# Tuning a minibinder against a Daphnia reelin domain

A phenylalanine sits between a proline and an aspartate on a loop of our target, a reelin domain-containing protein from Daphnia. Helices 4 and 5 of a 92-residue minibinder meet its ring, while the binder's tail reaches into a nearby pocket.

Target: MYCKNLYTCAVLGALLLVLAPIHRVNGEEEGAPPEACATMTPGHPFDPQLLSSAPFKTEIPAGNSVPMGDTVRIELRAQNSLIPFKGFLVMAFDVNDDTKPIGTFKLPSDGKVIDCLQGVGNAATHQWKDDKKLVTIDWIPPTSEYTGTAIFRTTYVHNISTFWVKTESNTVSFVKESPVTTPQTPTTPSSASQSSSSMWAGLIAFSMLTLLMR

Starting binder: DEEEQYKVRKAFLEEFFKKNKIDLEAEDELDELESEKEYKKLKTFEDKQKFFNKFLVEKFPDVDPDDLWDLYKKALKKLGLGEKYFSRWLWE

Computed backbone of the complex, before any changes:
Amino acid sequence: MYCKNLYTCAVLGALLLVLAPIHRVNGEEEGAPPEACATMTPGHPFDPQLLSSAPFKTEIPAGNSVPMGDTVRIELRAQNSLIPFKGFLVMAFDVNDDTKPIGTFKLPSDGKVIDCLQGVGNAATHQWKDDKKLVTIDWIPPTSEYTGTAIFRTTYVHNISTFWVKTESNTVSFVKESPVTTPQTPTTPSSASQSSSSMWAGLIAFSMLTLLMR
Amino acid sequence: DEEEQYKVRKAFLEEFFKKNKIDLEAEDELDELESEKEYKKLKTFEDKQKFFNKFLVEKFPDVDPDDLWDLYKKALKKLGLGEKYFSRWLWE
């Protein structure tokens, strides 16, 4: 049964993948229960760790700004490869009204989507408690016209005694026009309005025309 | 019920010592726990249970904390209590 070929392992791995997901057979397949949505806190009989010590981060590869209507990819990542997480619960919030989760999640790379606080598909959680170092998830803003600023809060569980509640991502703002990423400002200083300002270009052209006429 | 909660902790310690081959008496450890000023101040099952678990993790640092969960299940089953003292929000 040992696979010598990387691609053959992938195909024969229907049986060996069953063995590879042995961790899933060893654990309960529940993820965070809906009752955890309000507090985002596992009911483990231990106190959570200080947030400043969290070895896990929720990252937004697109950065802090995306066009209105865009799907946002987030990454739940172990910062130290020796310290995986076994569980997570993530929800998105508007920074100016963070009393309820917003938007919806697509199926995580490892995990499932659940309904929280009378919403639909607005949280993502693990399905198996096997070790994880990276989970990628796509998030859809609450409407195609959403122009707010969202933040992701993720509770991470390393083991029953060691977990971090509501770690925060950086923010992501939804802008009505695609941001211009090229550095047009250095060639057109707003205070001088040279190359990027039609007003300055117009002034130069007017001055040149005046000289020619006279 | 304080008496029932004591029996849960005692049963848990018996399973814990058995699994880890620790030659100690559960009653002696519970006497030590209950002599702690900070433990005596606690009123709820949840607070006492958190203190107890921390006491064990600190006293026996070589034990995998995830094993504690299975031992709780065994202790409660042994007493016929099911999941009465489990958190209903345990993430498995």
């Amino acid at each position: 049964m040992y696979c010598k070929n990387l691609y053959t392992c992938a195909v024969l791995g229907a049986l060996l993948l069953v063995l590879a997901p042995i961790h899933r057979v060893n654990g309960e397949e529940e993820g965070a229960p809906p009752e955890a949505c309000a507090t985002m806190t596992p009911g483990h009989p231990f106190d959570p760790q200080l947030l400043s010590s969290a070895p896990f981060k929720t990252e937004i590869p697109a950065g802090n700004s995306v066009p209105m209507g865009d799907t946002v990819r987030i990454e739940l990542r172990a910062q130290n490869s020796l310290i995986p997480f076994k569980g997570f619960l993530v929800m998105a919030f508007d920074v100016n009204d963070d009393t309820k989760p917003i938007g919806t999640f697509k199926l995580p790379s490892d995990g499932k989507v659940i309904d929280c606080l009378q919403g639909v598909g607005n949280a993502a959680t693990h399905q198996w408690k096997d070790d994880k170092k990276l989970v990628t998830i796509d998030w859809i803003p609450p409407t195609s016209e959403y122009t707010g600023t969202a933040i992701f809060r993720t509770t991470y569980v390393h083991n029953i005694s060691t977990f971090w509640v509501k770690t925060e991502s950086n923010t992501v703002s939804f802008v009505k026009e695609s941001p211009v990423t090229t550095p047009q400002t250095p060639t057109t200083p707003s205070s001088a309005s040279q190359s990027s300002s039609s007003m300055w270009a117009g002034l130069i052209a007017f001055s040149m025309l005046t000289l020619l006429m006279r | 019920d304080e008496e029932e909660q004591y029996k849960v902790r005692k049963a848990f310690l018996e399973e814990f010592f058995k699994k880890n081959k620790i030659d100690l008496e559960a009653e002696d450890e519970l006497d030590e726990l209950e002599s702690e000023k900070e433990y005596k101040k606690l009123k709820t099952f949840e607070d006492k249970q958190k203190f107890f678990n921390k006491f064990l993790v600190e006293k026996f640092p070589d034990v995998d904390p995830d094993d504690l969960w299975d031992l709780y299940k065994k202790a409660l089953k042994k007493l016929g209590l099911g999941e009465k003292y489990f958190s209903r929000w345990l993430w498995e």

However plausible, the structures and binding effects here are computed, not measured. Each variant is built from, and compared with, the best design so far, called the reference. Mutations always belong to the binder.

## 1. D66G

Problem: Does D66G cost us any predicted binding?

Solution: Yes, binding weakens. D66, on helix 5, forms a salt bridge with target K86, touches N159 and hydrogen-bonds to the I160 backbone. Glycine has no side chain for these jobs, and the variant cannot be placed reliably.

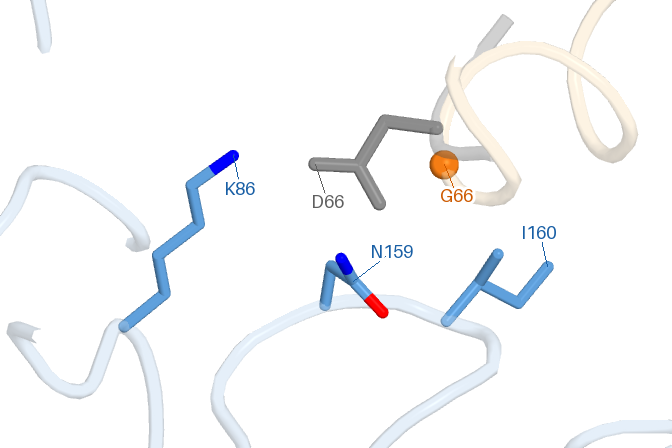
D66G laid onto the earlier design's pose, with the old side chain gray, the new residue orange, and target K86, N159 and I160 blue. Only one of the repeated predictions is pictured each time, with dashes for its possible hydrogen bonds; a bond that most other predictions lack is treated as absent in the text.

## 2. K50E

Problem: Is K50E a predicted upgrade or downgrade?

Solution: A downgrade. K50, on helix 4, lies against target P45 and F46 and pairs with D47. Glutamate probably repels that aspartate, and no dependable binding mode emerges.

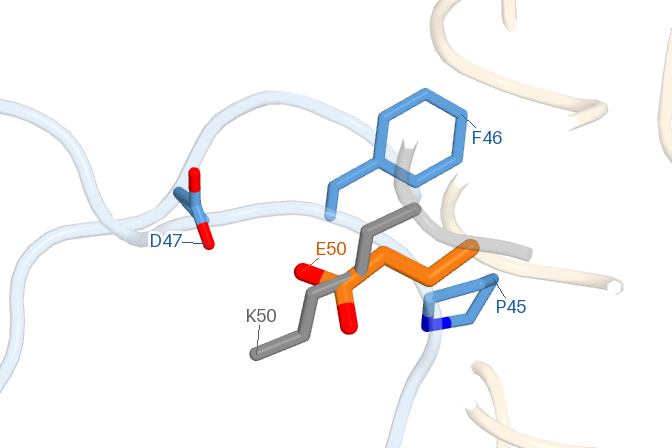
K50E beside target P45, F46 and D47.

## 3. Q49R, D66G, K73A, L90F

Problem: Are Q49R, D66G, K73A and L90F together predicted to improve on the reference?

Solution: No, a step backward, with uncertain docking. Binder Q49 and L90 only graze the target, and K73 has no steady partner. D66G, harmful alone, is the likely suspect, though the others may contribute.

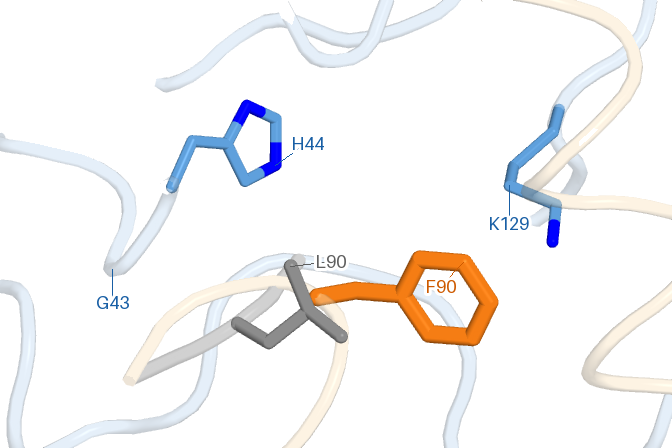
L90F near target G43, H44 and K129.

## 4. S87Y

Problem: Does S87Y reduce modelled affinity?

Solution: No, affinity seems to increase, and this becomes the reference. In the tail loop, serine brushes target G43, whereas tyrosine makes no lasting target contact. The contacts leave this gain unexplained.

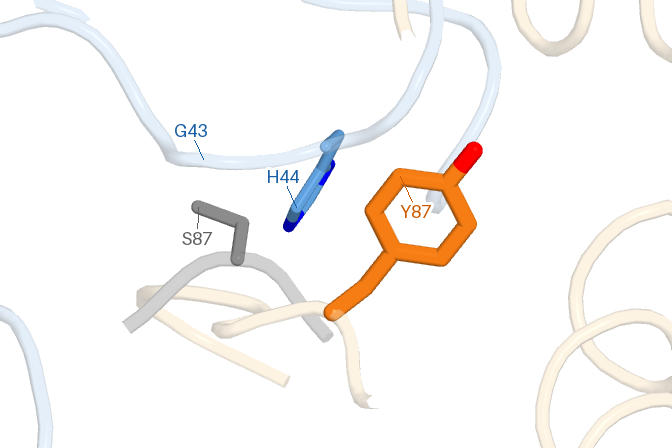
S87Y with target G43 and H44.

## 5. K50L

Problem: What affinity change is expected for K50L?

Solution: A large decrease. Leucine could in principle cover target P45 and F46, but it cannot pair with D47, and the binder finds no convincing position. Taken with K50E, this suggests that the positive charge matters.

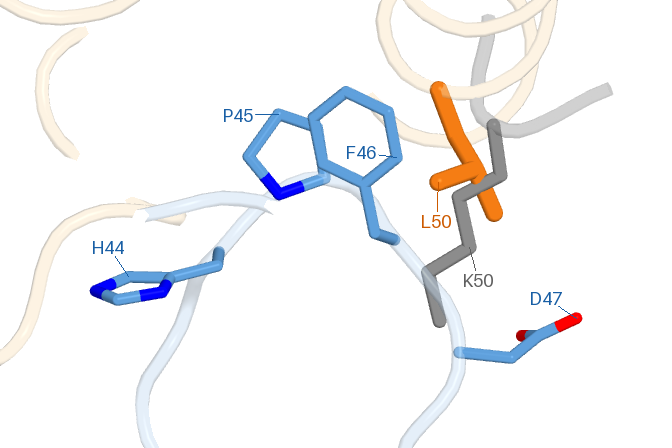
K50L alongside target H44, P45, F46 and D47.

## 6. E92Y

Problem: Does E92Y cost anything in computed binding?

Solution: No cost; binding holds, and the reference stays. The terminal glutamate skims target E29 and K129. Tyrosine rests against K129 and makes backbone hydrogen bonds with target E28 and G87, while binder W69 and K73 also engage E28. Extra contacts need not mean a better design.

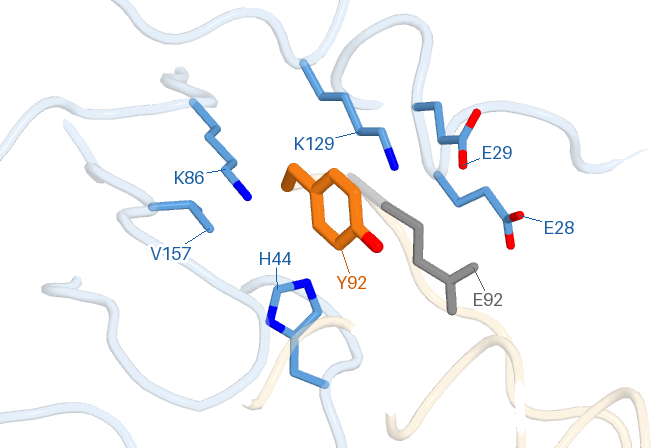
E92Y among target E28, E29, H44, K86, K129 and V157.

## 7. L68D

Problem: For predicted binding, is L68D an upgrade or a downgrade?

Solution: A steep downgrade. L68, on helix 5, touches target F46 only lightly, yet aspartate leaves the complex poorly defined. A charge may be costly beside that ring, or may disturb the binder's own packing.

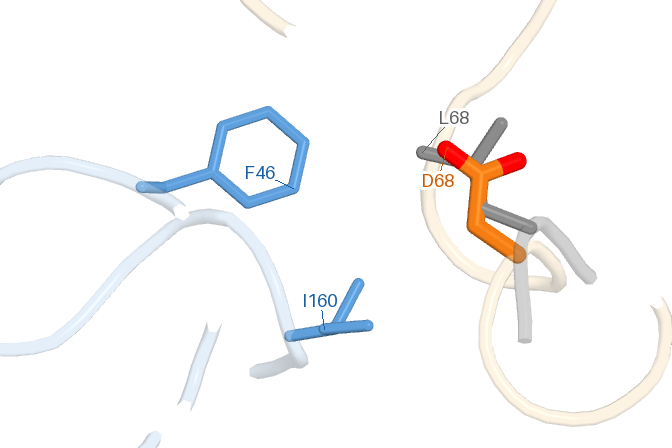
L68D with target F46 and I160.

## 8. L90V

Problem: Would you say L90V is predicted to beat the reference?

Solution: No, they are roughly equal, so leucine stays. This tail position trades contact with target G43 for H44, and binder W91 gains contact with target T41 and a backbone hydrogen bond to H44. Either aliphatic side chain seems acceptable.

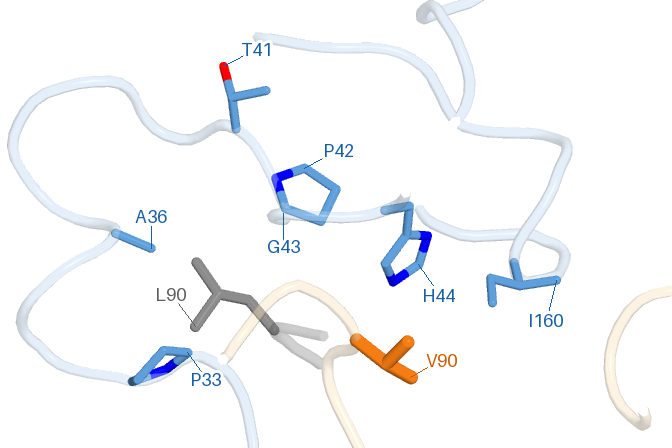
L90V near target T41, P42, G43 and H44.

## 9. E92Q

Problem: Does E92Q lower the computed affinity?

Solution: No, affinity seems steady, and the reference stands. Glutamine gives up the faint contacts with target E29 and K129, and binder P65 leaves target S161. The side chain's negative charge apparently contributes little.

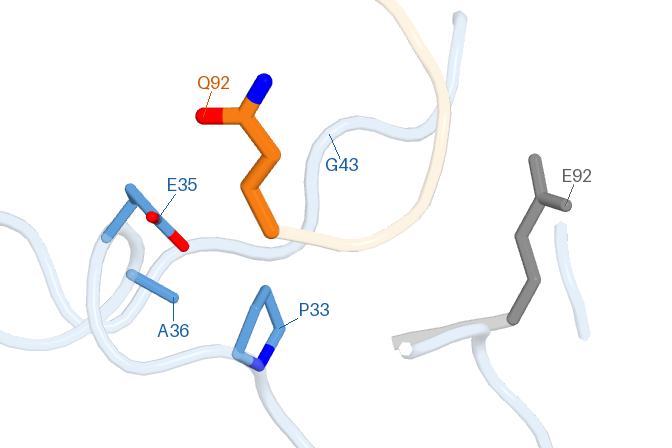
E92Q, the old binder laid onto the new pose, with target P33, E35, A36 and G43.

## 10. W91V

Problem: How is W91V expected to change affinity?

Solution: It decreases. The tail's W91 fills a pocket lined by target A32, A36, M40, P42, F88, L89, H126, T155 and V157. Valine is probably too small to span it, and no trustworthy arrangement is found.

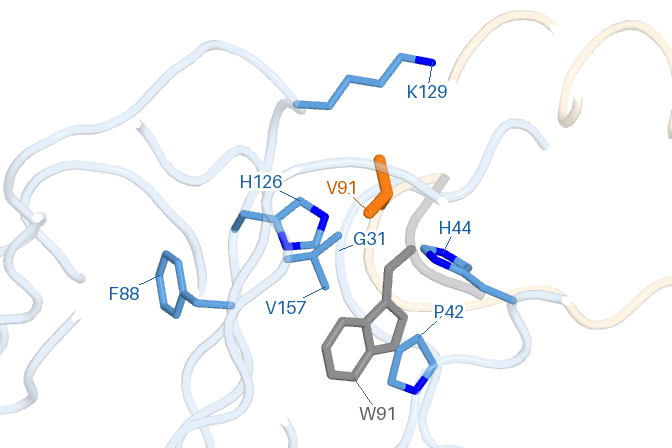
W91V amid target P42, H44, F88, H126 and V157.

## 11. K50E, W89R, L90Y, E92D

Problem: Do K50E, W89R, L90Y and E92D together cost us predicted binding?

Solution: Yes, a great deal, and the docking becomes uncertain. K50E again removes the partner of target D47. In the reference, binder L90 contacts target G43, while W89 and E92 make only glancing contacts. The tail mutations seem to add harm, but we cannot apportion it.

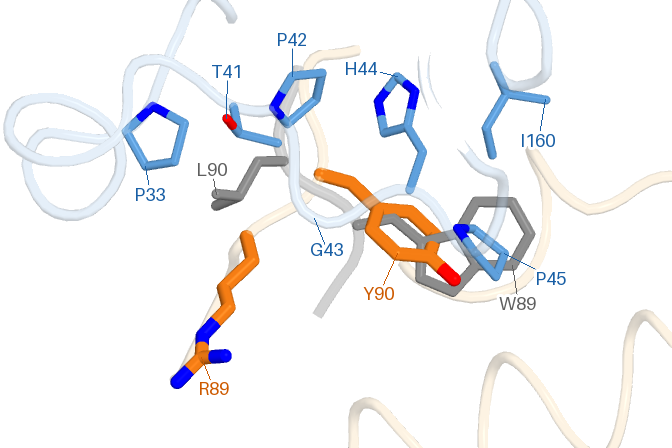
L90Y and W89R near target P33, P42, G43, H44 and P45.

## 12. K54D

Problem: Is K54D an upgrade or a downgrade in modelled binding?

Solution: A large downgrade, with no settled placement. K54, on helix 4, hardly reaches target F46, so direct contacts explain little. Aspartate may destabilize the helix or be repelled by target D47.

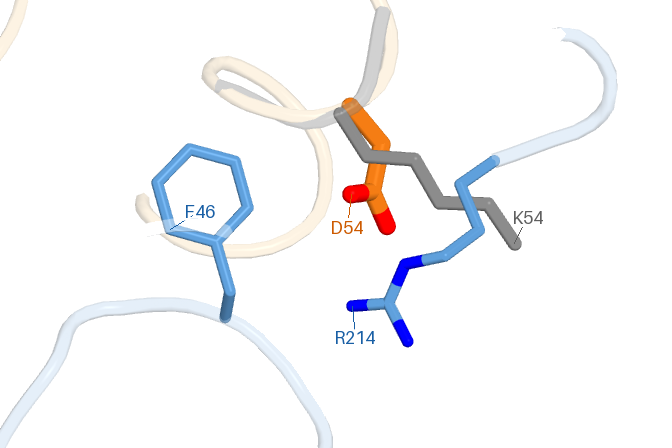
K54D with target F46 and R214.

## 13. E29L, V63K, W89Y, E92Y

Problem: Is combining E29L, V63K, W89Y and E92Y a predicted improvement?

Solution: Yes, and all four enter the reference. Binder positions 29 and 63 have no steady target contact before or after. Y89 brushes target P33, P42, G43 and H44, where tryptophan brushes only G43. Y92 replaces glutamate's faint contacts by nestling against target H44, K129, V157 and I160. Since E92Y alone is neutral, the credit belongs to the combination.

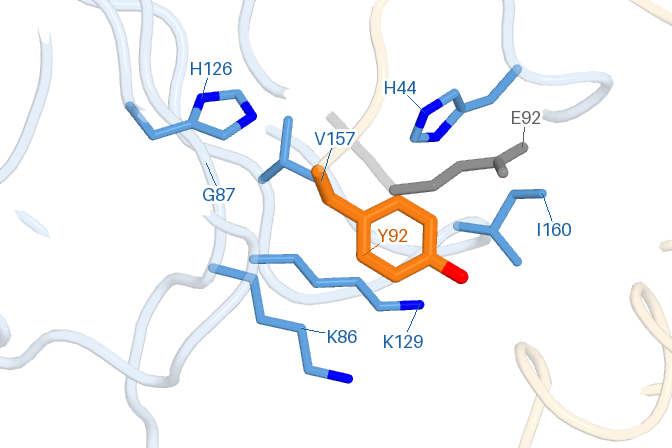
E92Y, the old binder laid onto the new pose, with target H44, K129, V157 and I160.

## 14. Y92L

Problem: Does Y92L reduce predicted affinity?

Solution: Yes, it seems to fall sharply. Tyrosine lies among target H44, K129, V157 and I160; with leucine, the binder cannot be positioned reliably. The ring probably matters in this background, although glutamate and glutamine serve as well as tyrosine in the earlier one.

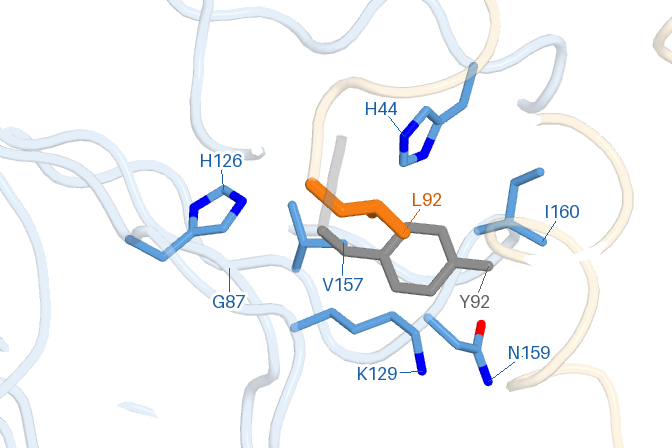
Y92L among target H44, K129, V157, N159 and I160.

## 15. F86L

Problem: What affinity change should we expect from F86L?

Solution: A predicted increase, and we carry it forward. Neither side chain holds a target contact, so the effect is presumably indirect, perhaps a shift of the tail. Binder K73 gains a salt bridge to target E28. Binder Y92 gains a backbone hydrogen bond with that glutamate and exchanges target H44 for N159.

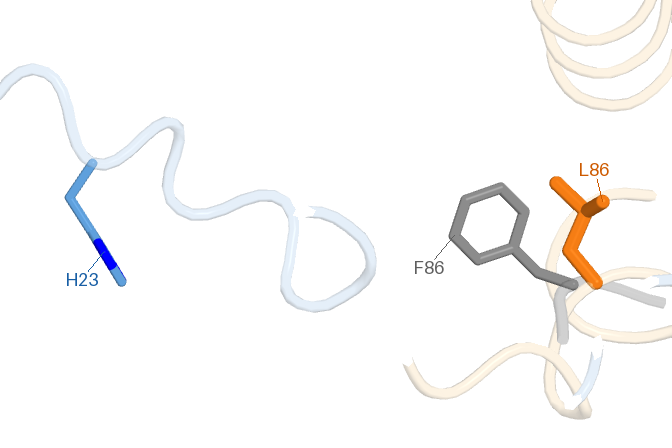
F86L with target H23.

## 16. Y87S

Problem: Does Y87S cost us any modelled binding?

Solution: No, it gains binding and becomes the reference. Serine again grazes target G43. Binder W91 adds hydrogen bonds to the backbones of target T41 and P42, while target V157 passes from W91 to Y92. As the opposite mutation helps in variant 4, the preference here seems to depend on the surrounding sequence.

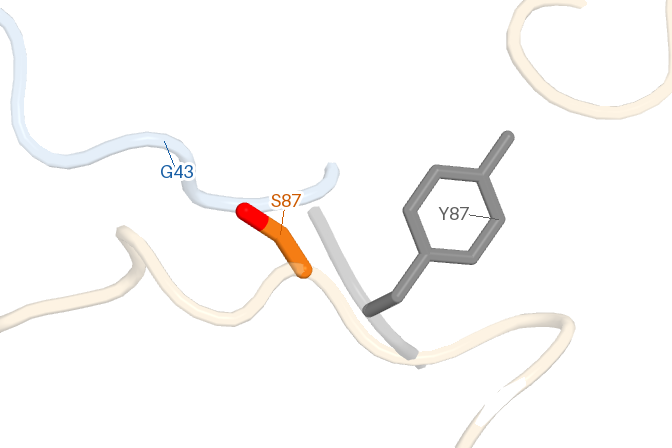
Y87S beside target G43.

## 17. L90K

Problem: Is L90K computed to be an upgrade or a downgrade?

Solution: A downgrade, so we keep leucine, which now lies against target E28, G43, H44 and I160. Lysine makes just a backbone hydrogen bond with G43, and binder W69 and K73 both lose target E28. New contacts elsewhere with target P45 and H44 apparently cannot compensate.

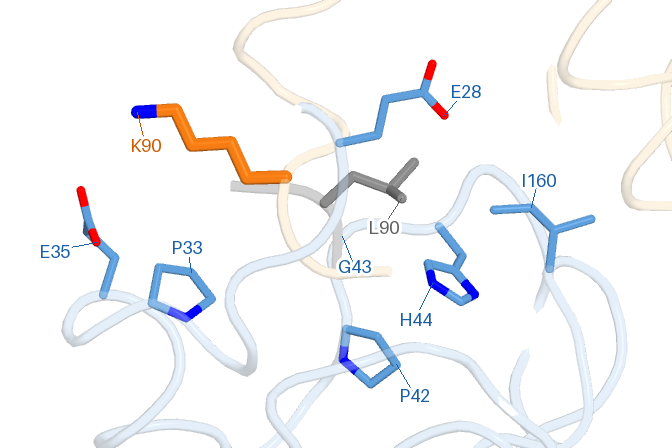
L90K near target E28, G43, H44 and I160.

## What this target wants

The best design is variant 16, predicted to bind far better than the start. It carries E29L, V63K, F86L, W89Y and E92Y, with position 87 back at serine.

Final binder: DEEEQYKVRKAFLEEFFKKNKIDLEAEDLLDELESEKEYKKLKTFEDKQKFFNKFLVEKFPDKDPDDLWDLYKKALKKLGLGEKYLSRYLWY

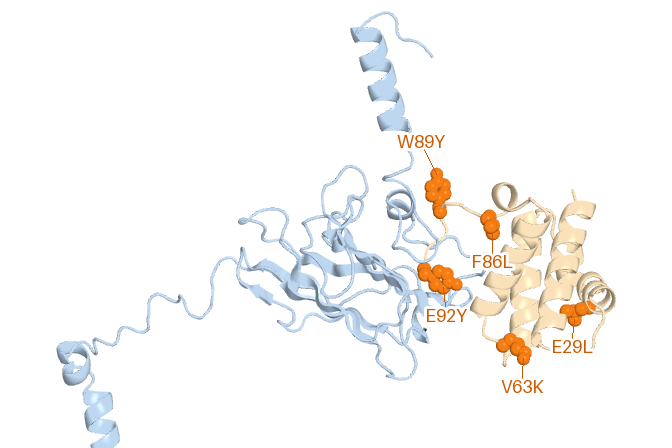
The final complex, target pale blue and binder pale orange, with side chains that differ from the start as orange spheres.

On the helices, the predictions favor complementary charges: binder K50 for target D47, and binder D66 for target K86. Binder N53 and V57 help cover target F46, while binder W69 and K73 hold target E28, although no variant tests these four individually.

In the tail, they favor a large aromatic at 91 to fill the pocket, an aliphatic residue at 90 and, once the accompanying mutations are present, tyrosine over leucine at 92. Positions 86 and 87 seem to act indirectly and are best judged in context.

They argue against removing the charges at 50 or 66, shrinking W91, putting lysine at 90, or placing aspartate at 54 or 68 beside the target's F46. Even a residue that scarcely meets the target can be costly to change.